# Designing a minibinder against a sulfotransferase family protein

The target was a sulfotransferase family protein from Alphaproteobacteria, and the binder was a helical miniprotein of 74 residues.

Target sequence: MSENVNTGLRVLNFPAEEAQKKEFTIVVSGLGRSGTTMISKLLTAGGIHMGVSKADVIHEDVGISNLVETDQAERLKAEVQRRNERWSVWGFKRPLIVRKHQLLSATLRNPRYIIIFRDPLAVAMRNTLSLGFTIAQGLEIYSQQMVDVTRFVLESDRPKLLLSYEKVIDNPKASIATIREFASIPAEKQDAMVSVVRPNDSEYLSAVVRKK

Starting binder: SAAERGYNGKAYVIDRYGMTPEAVAARPELADLVERYHEVYLAWVDSPGDEELTDELTDELTDLENAIVAFINR

A model of the two together, with the target as the first chain:
């Protein structure tokens, strides 16, 4: 049954040896406006420390993300060590952070990635509404950024869960069960995590809940 | 200093959120947020060794990133 069903989910580089590790870091990434905040909220509801304030709109850990993006290796190593001493499992979310996947592999403890993909037109249209881009300009930006995400998927041998935003919205229970297994989140968290997908989060991403 | 080493918080946050310099310049409120981001960003890069200051600057960067995203999502 499961192997012949197209779920829109794909797990890569996740053998039993990796799945059995008790200490790891979850990195959530993808393009901006692709649903990375929804995934960060899911992991938070699942009990993973994601380094964010409950009031945050973007649900990104800006401190560690900026250390990575500015290549401040010594400050980054110190911050990673502090987190590893406090949490056996922790994570952070930052769109496009996978551009730095080699630095992340050199500094994080057993990184696992969740990468979310979304309809290219939906991503492109979010930019046209707020910044006055044409749809063609929005699609060009989308394509350029997707090259970096695709390069990460090809180059990294770290565990990855690839997700379709639309499939998570359409069938949250099955998608969340896969996310829980990938992140070692106990089954009792399932209902709280499913509640994150519901429309009351629309203020953050008006398109997160797709209405038909 | 961070500026002498080529750090540029305006270019950084413009690229991060898929903006262009032209789109920012056309919107005074957004241009103000981006300029304030640059100032805090440079101070943040230069803050190692003072953990309390670094934490305050990180909170400011976080607030500014949230404000920029809120603006562009209007």
């Amino acid at each position: 049954m499961s192997e012949n069903v197209n779920t829109g989910l794909r797990v890569l580089n996740f053998p039993a040896e990796e799945a059995q590790k008790k200490e790891f870091t979850i990195v959530v990434s993808g393009l901006g406006r692709s649903g990375t905040t929804m995934i960060s909220k899911l992991l938070t509801a699942g009990g993973i420390h994601m380094g964010v304030s409950k009031a945050d709109v973007i649900h990104e850990d800006v401190g560690i993300s900026n250390l990575v993006e500015t290549d401040q290796a010594e400050r980054l190593k110190a911050e990673v060590q502090r987190r590893n001493e406090r949490w056996s499992v922790w994570g952070f979310k930052r769109p496009l952070i996978v551009r730095k996947h080699q630095l992340l592999s050199a500094t994080l403890r057993n990184p696992r990635y969740i990468i979310i993909f979304r309809d290219p037109l939906a991503v492109a249209m979010r930019n046209t509404l707020s910044l006055g881009f044409t749809i063609a300009q929005g699609l060009e930006i989308y394509s350029q950024q997707m090259v970096d995400v695709t390069r990460f998927v090809l180059e990294s041998d770290r565990p990855k869960l690839l997700l379709s935003y639309e499939k998570v919205i359409d069938n949250p229970k099955a998608s969340i069960a896969t996310i829980r297994e990938f992140a070692s989140i106990p089954a009792e968290k399932q209902d709280a995590m499913v509640s994150v997908v519901r429309p009351n989060d629309s203020e953050y991403l008006s398109a997160v809940v797709r209405k038909k | 200093s961070a500026a002498e080493r080529g750090y540029n918080g305006k270019a950084y946050v413009i690229d991060r959120y898929g903006m262009t310099p032209e789109a920012v310049a056309a919107r005074p409120e957004l241009a103000d947020l981006v300029e304030r981001y640059h100032e805090v960003y440079l101070a943040w890069v230069d803050s190692p060794g003072d953990e309390e200051l670094t934490d305050e600057l990180t909170d400011e960067l976080t607030d500014l990133e949230n404000a920029i995203v809120a603006f562009i999502n209007r």

The site combined a helical stretch of the target (V62, N66, E69, T70), several arginines (R33, R75, R94, R99) and hydrophobic loop residues (I58, L131, F133).

All structures and outcomes here came from computational prediction, not from experiment. Each variant was built on and compared with the reference, the best design up to that point. Residues belong to the binder unless marked as the target's.

## 1. T62→E

T62→E, in helix 4, made the design far less likely to bind, by the model. The threonine had rested against target V62. A longer, charged side chain may have fitted poorly in this background, but no reliable complex was predicted, so the cause remained uncertain.

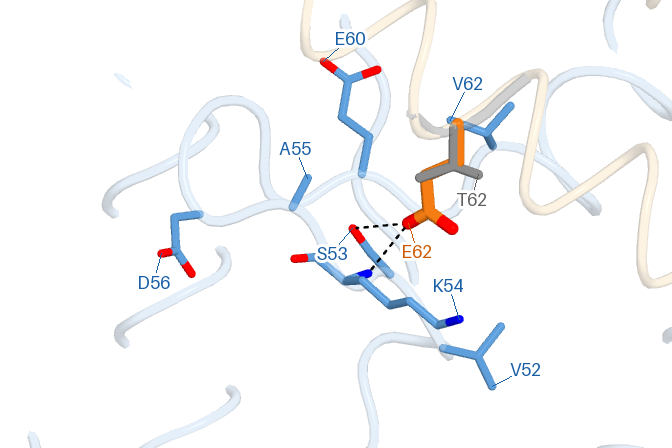
T62→E near target K54, E60 and V62, with the old side chain gray, the new one orange and target residues blue. Here and below, any dashes link polar atoms that lie close in one sampled model; the description keeps to bonds found in a majority of the models.

## 2. Y12→L

With Y12→L in helix 1, the variant performed about as well as the reference in silico and was not kept. Leucine still touched target E69 but gave up tyrosine's hydrogen bonds to target N66, E69 and R94. Those bonds were apparently dispensable, or offset by new contacts such as T58 against target V62.

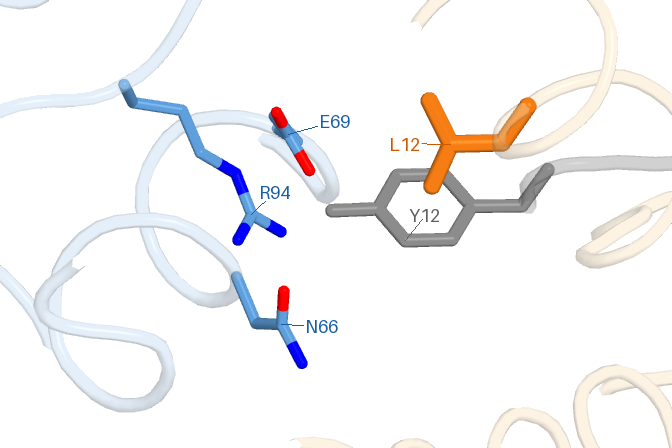
Y12→L beside target N66, E69 and R94.

## 3. Y7→F/R16→Q/A23→I

Y7→F/R16→Q/A23→I underperformed badly in silico, and the binder could not be placed with confidence. Y7 had lain against target T70, while A23 had only grazed target L131. R16, in helix 1, had formed a salt bridge with target E69, which neutral glutamine cannot do. That loss was a plausible cause, though it was not isolated.

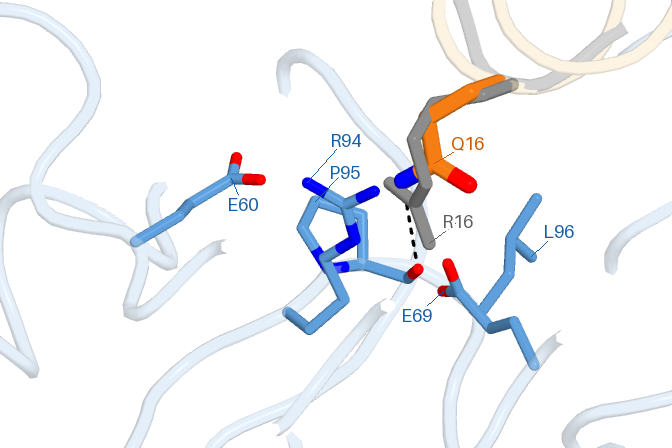
R16→Q among target E69, R94 and P95.

## 4. M19→L/A26→K/R27→L/P48→E

The variant M19→L/A26→K/R27→L/P48→E outperformed the reference in silico and replaced it. In the loops, L19 preserved methionine's packing against target L131, whereas L27 lost arginine's packing and backbone hydrogen bond there. K26, in helix 2, made no lasting contact. E48 lay against target R75 as proline had, and T54 gained a hydrogen bond to that arginine. An acid beside a positive charge may have helped, but the credit could not be divided.

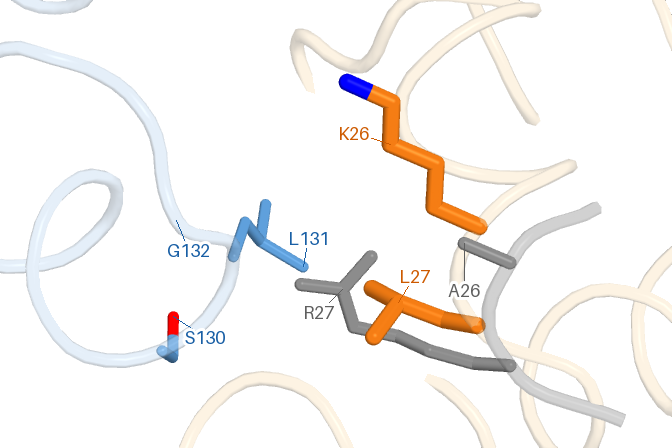
R27→L and A26→K with target S130, L131 and G132.

## 5. R16→F/L30→Y/V45→A/E65→Q

By the model, R16→F/L30→Y/V45→A/E65→Q was much less likely to bind. No dependable arrangement of the two chains emerged. L30 had lacked a stable partner, and V45 had met target R75 through its backbone. R16 and E65, however, had formed salt bridges with target E69 and R94 respectively, making the loss of their charges the likeliest explanation.

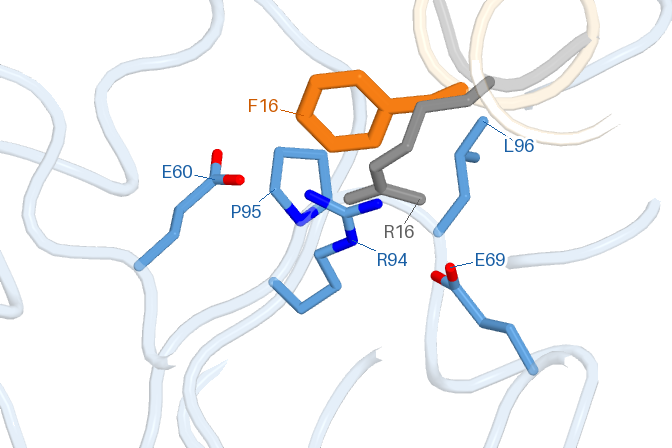
R16→F near target E69, R94 and P95.

## 6. Y12→M

Y12→M was more likely to bind, by the model, and was carried forward. Methionine packed against target E69 without tyrosine's hydrogen bonds, while R16 and E65 each gained one to target N66. Since leucine had brought no gain in the earlier background, removing the ring was probably not enough. The flexible, unbranched methionine may have let its neighbours settle better.

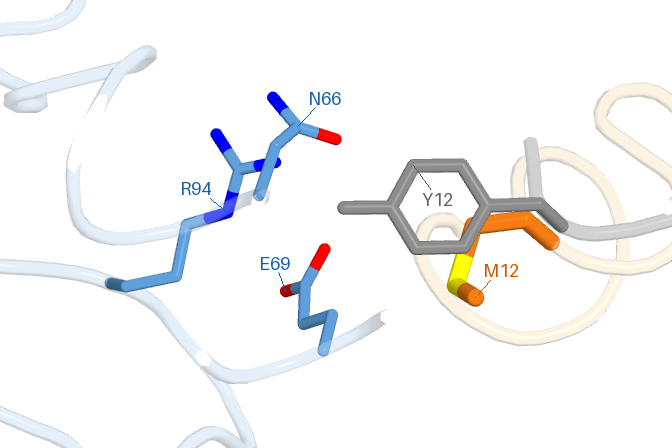
Y12→M with target N66, E69 and R94.

## 7. A23→L/V45→N/S47→D/E48→K

In silico, A23→L/V45→N/S47→D/E48→K underperformed by a wide margin. L23 reached target L131 as well as F133, and N45 hydrogen-bonded to target Q72. Around target R75, however, the hydrogen bonds from positions 45, 47 and 54 disappeared, along with the packing from position 48, now positively charged. Dismantling this cluster probably outweighed the new contacts.

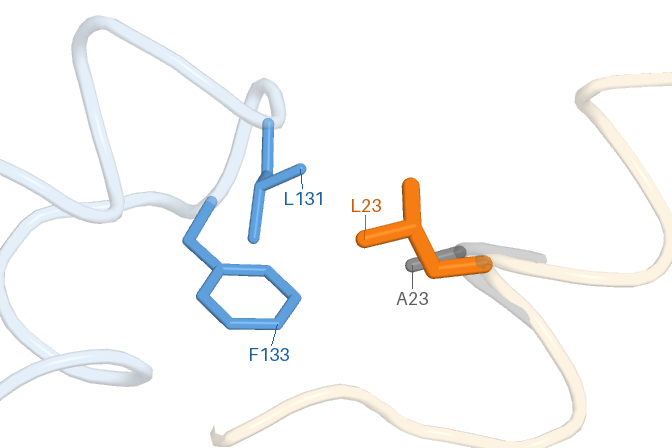
A23→L beside target L131 and F133.

## 8. D15→M

The helix 1 substitution D15→M left the design far less likely to bind, by the model. Aspartate's salt bridge with target R99 became simple packing, and E65 lost its hydrogen bond to target N66. Nonpolar contact seemed a poor replacement for the charge pair.

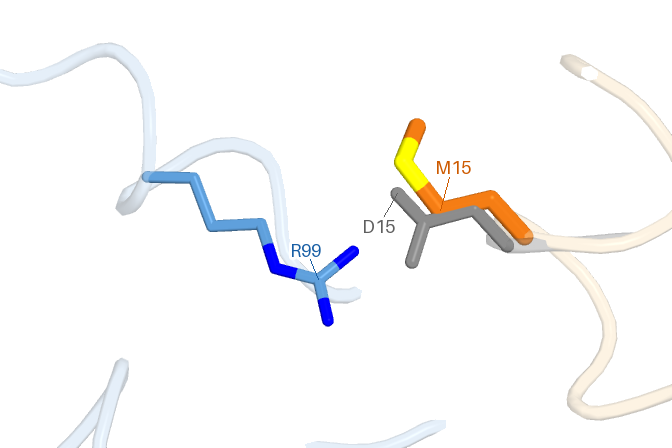
D15→M next to target R99.

## 9. N73→D

N73→D, at the end of helix 4, outperformed the reference in silico and was retained. Asparagine had only brushed target R33, whereas aspartate formed salt bridges with target R33 and R126. Because the two side chains are nearly the same size, the gain most likely came from charge.

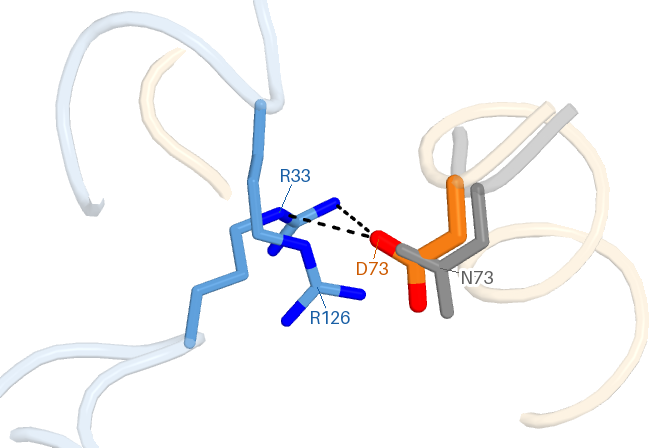
N73→D with target R33 and R126.

## 10. T54→L

The variant with T54→L in helix 4 underperformed in silico. Lacking a hydroxyl, leucine could not keep threonine's hydrogen bond to target R75, and the bonds from S47 and the W44 backbone to that arginine went too. Threonine may have held it in position for these other partners.

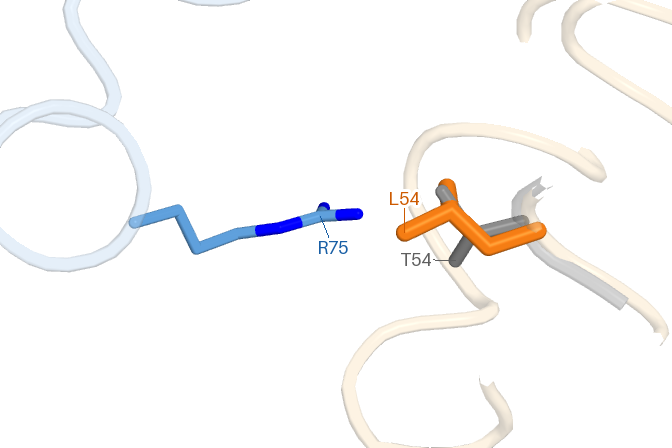
T54→L beside target R75.

## 11. Y7→N

After Y7→N, in the loop before helix 1, binding was much less likely, by the model. Tyrosine had leaned on target T70, but the short, polar asparagine found no steady partner, and M12 lost contact with target E69. The ring's reach probably supported this part of the interface.

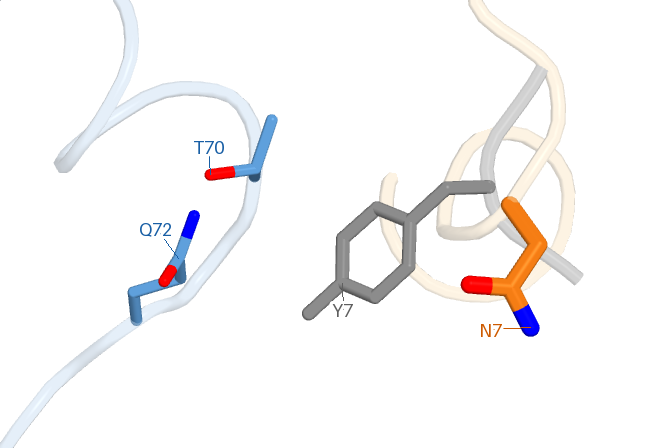
Y7→N near target T70 and Q72.

## 12. Y41→M/T62→E/V69→I

Y41→M/T62→E/V69→I outperformed in silico and became the reference. In helix 3, M41 largely withdrew from target T70, which gained packing from M12 and a hydrogen bond from Y7 to its backbone. I69 stayed against target I58. E62 kept threonine's contact with target V62, extended to target S53 and K54, and hydrogen-bonded to the latter's backbone, while D63 formed a salt bridge with that lysine.

T62→E alone had been very damaging in variant 1. Its effect therefore seemed to depend on the accompanying substitutions or on those adopted in between.

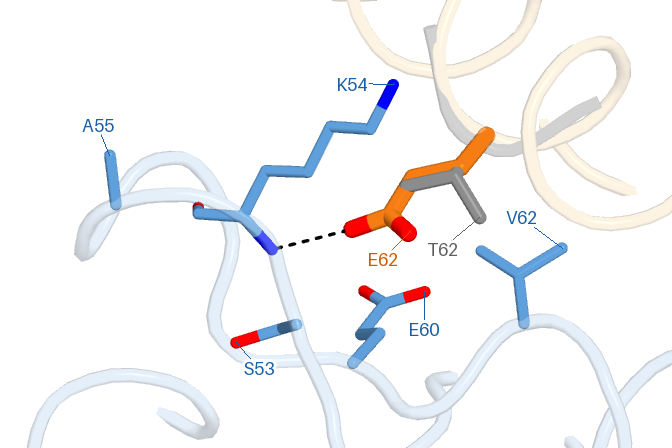
T62→E among target S53, K54 and V62.

## 13. E65→A

E65→A, in helix 4, strongly underperformed in silico. Despite lying near the like charge of target E60, glutamate had made a salt bridge with target R94, a hydrogen bond to target N66 and contact with target V62. Alanine kept none of these. The binder shifted, and W44 and S47 lost their bonds to target R75, suggesting that E65 helped set the overall orientation.

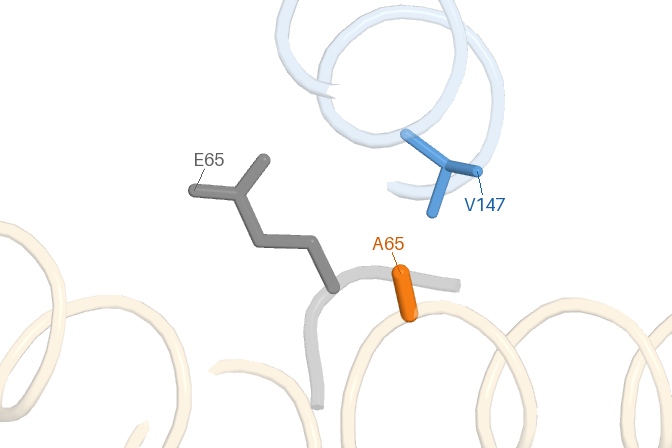
E65→A with target V147, the old binder laid onto the new pose.

## 14. L19→Y/D63→F/E65→S/I69→V

The model made L19→Y/D63→F/E65→S/I69→V far less likely to bind and gave no trustworthy complex. L19 and I69 had packed against target L131 and I58, while D63 and E65 had paired with target K54 and R94. Losing E65 was consistent with the previous result, although the other substitutions could have contributed.

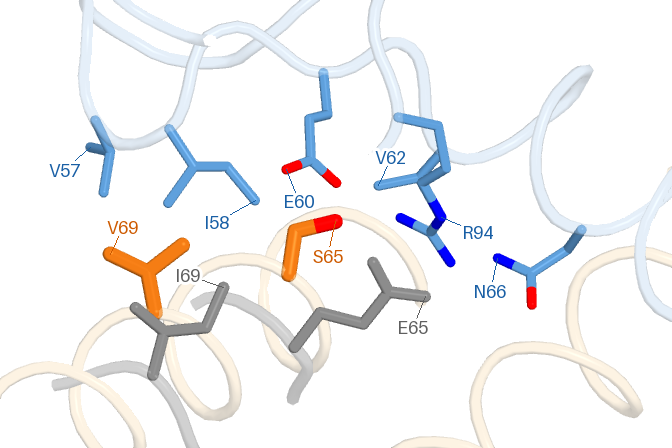
E65→S and I69→V near target I58, N66 and R94, the variant laid onto the earlier design's pose.

## 15. G18→K/L27→F/E48→D/D63→Y

Together, G18→K/L27→F/E48→D/D63→Y underperformed heavily in silico. D48 gained a salt bridge with target R75, but Y63 lost the one with target K54, and K18 made no sustained contact. The binder moved, taking L19 and L27 off target L131, which both had touched in the reference, and A23 off target F133. One new charge pair apparently could not offset these losses.

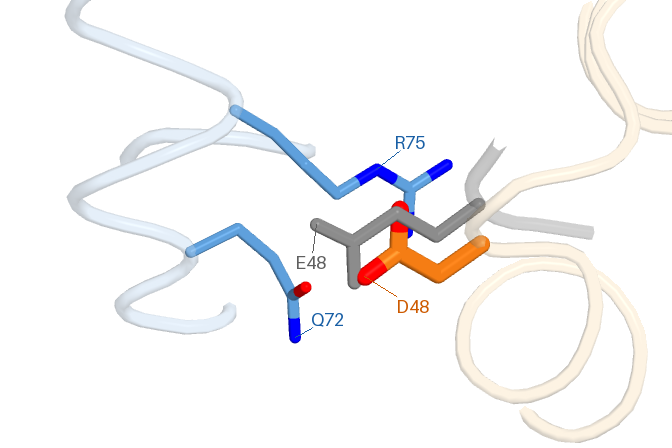
E48→D beside target Q72 and R75.

## 16. R16→E/L61→H/D63→L

R16→E/L61→H/D63→L was much less likely to bind, by the model, which could not settle on a placement. L61 had scarcely touched the target. Reversing the charge at position 16 would be expected to repel target E69, and L63 could not form a salt bridge with target K54. The separate effects remained unresolved.

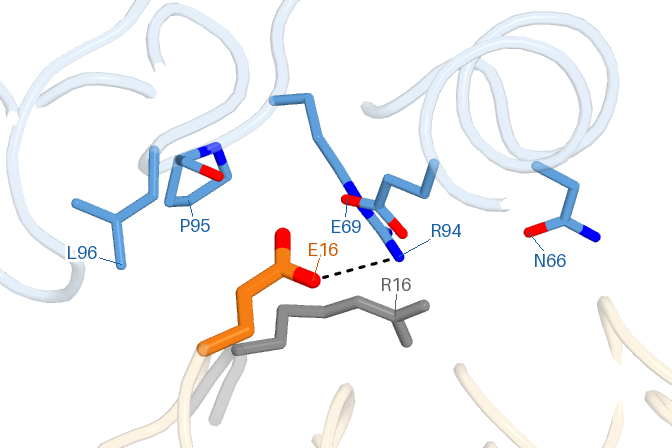
R16→E among target N66, E69 and R94.

## The final design and what the target favors

Variant 12 was the best overall. It carried Y12→M/M19→L/A26→K/R27→L/Y41→M/P48→E/T62→E/V69→I/N73→D, far outperformed the starting design in silico and had a confidently predicted interface.

Final binder: SAAERGYNGKAMVIDRYGLTPEAVAKLPELADLVERYHEVMLAWVDSEGDEELTDELTDELEDLENAIIAFIDR

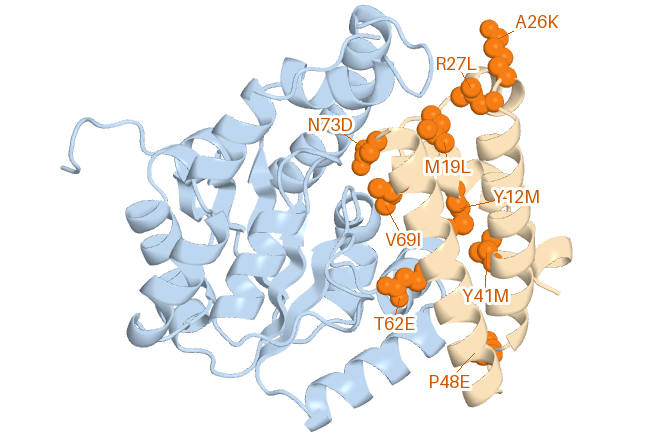
The final complex, with the target pale blue, the binder pale orange and side chains that differ from the start as orange spheres.

The predictions favored matching the target's charges: D15 with target R99, R16 with target E69, D63 with target K54, E65 with target R94 and D73 with target R33. Single substitutions supported the acids at 15, 65 and 73, whereas the evidence for 16 and 63 came from combinations. Target R75 was best served by hydrogen bonds from S47, T54 and the backbones of W44 and V45, with E48 alongside.

For packing, the predictions favored tyrosine at 7 and methionine at 12, near target E69 and T70. The best design also set nonpolar side chains against the target's loops: L19 and L27 on target L131, A23 on target F133 and I69 on target I58.

The changes to avoid, by the model, were neutralizing or reversing the paired charges, stripping hydrogen bonds from target R75 and putting a short polar residue at position 7. Glutamate at 62 was favored only in combination, so it should be judged together with the rest of the interface.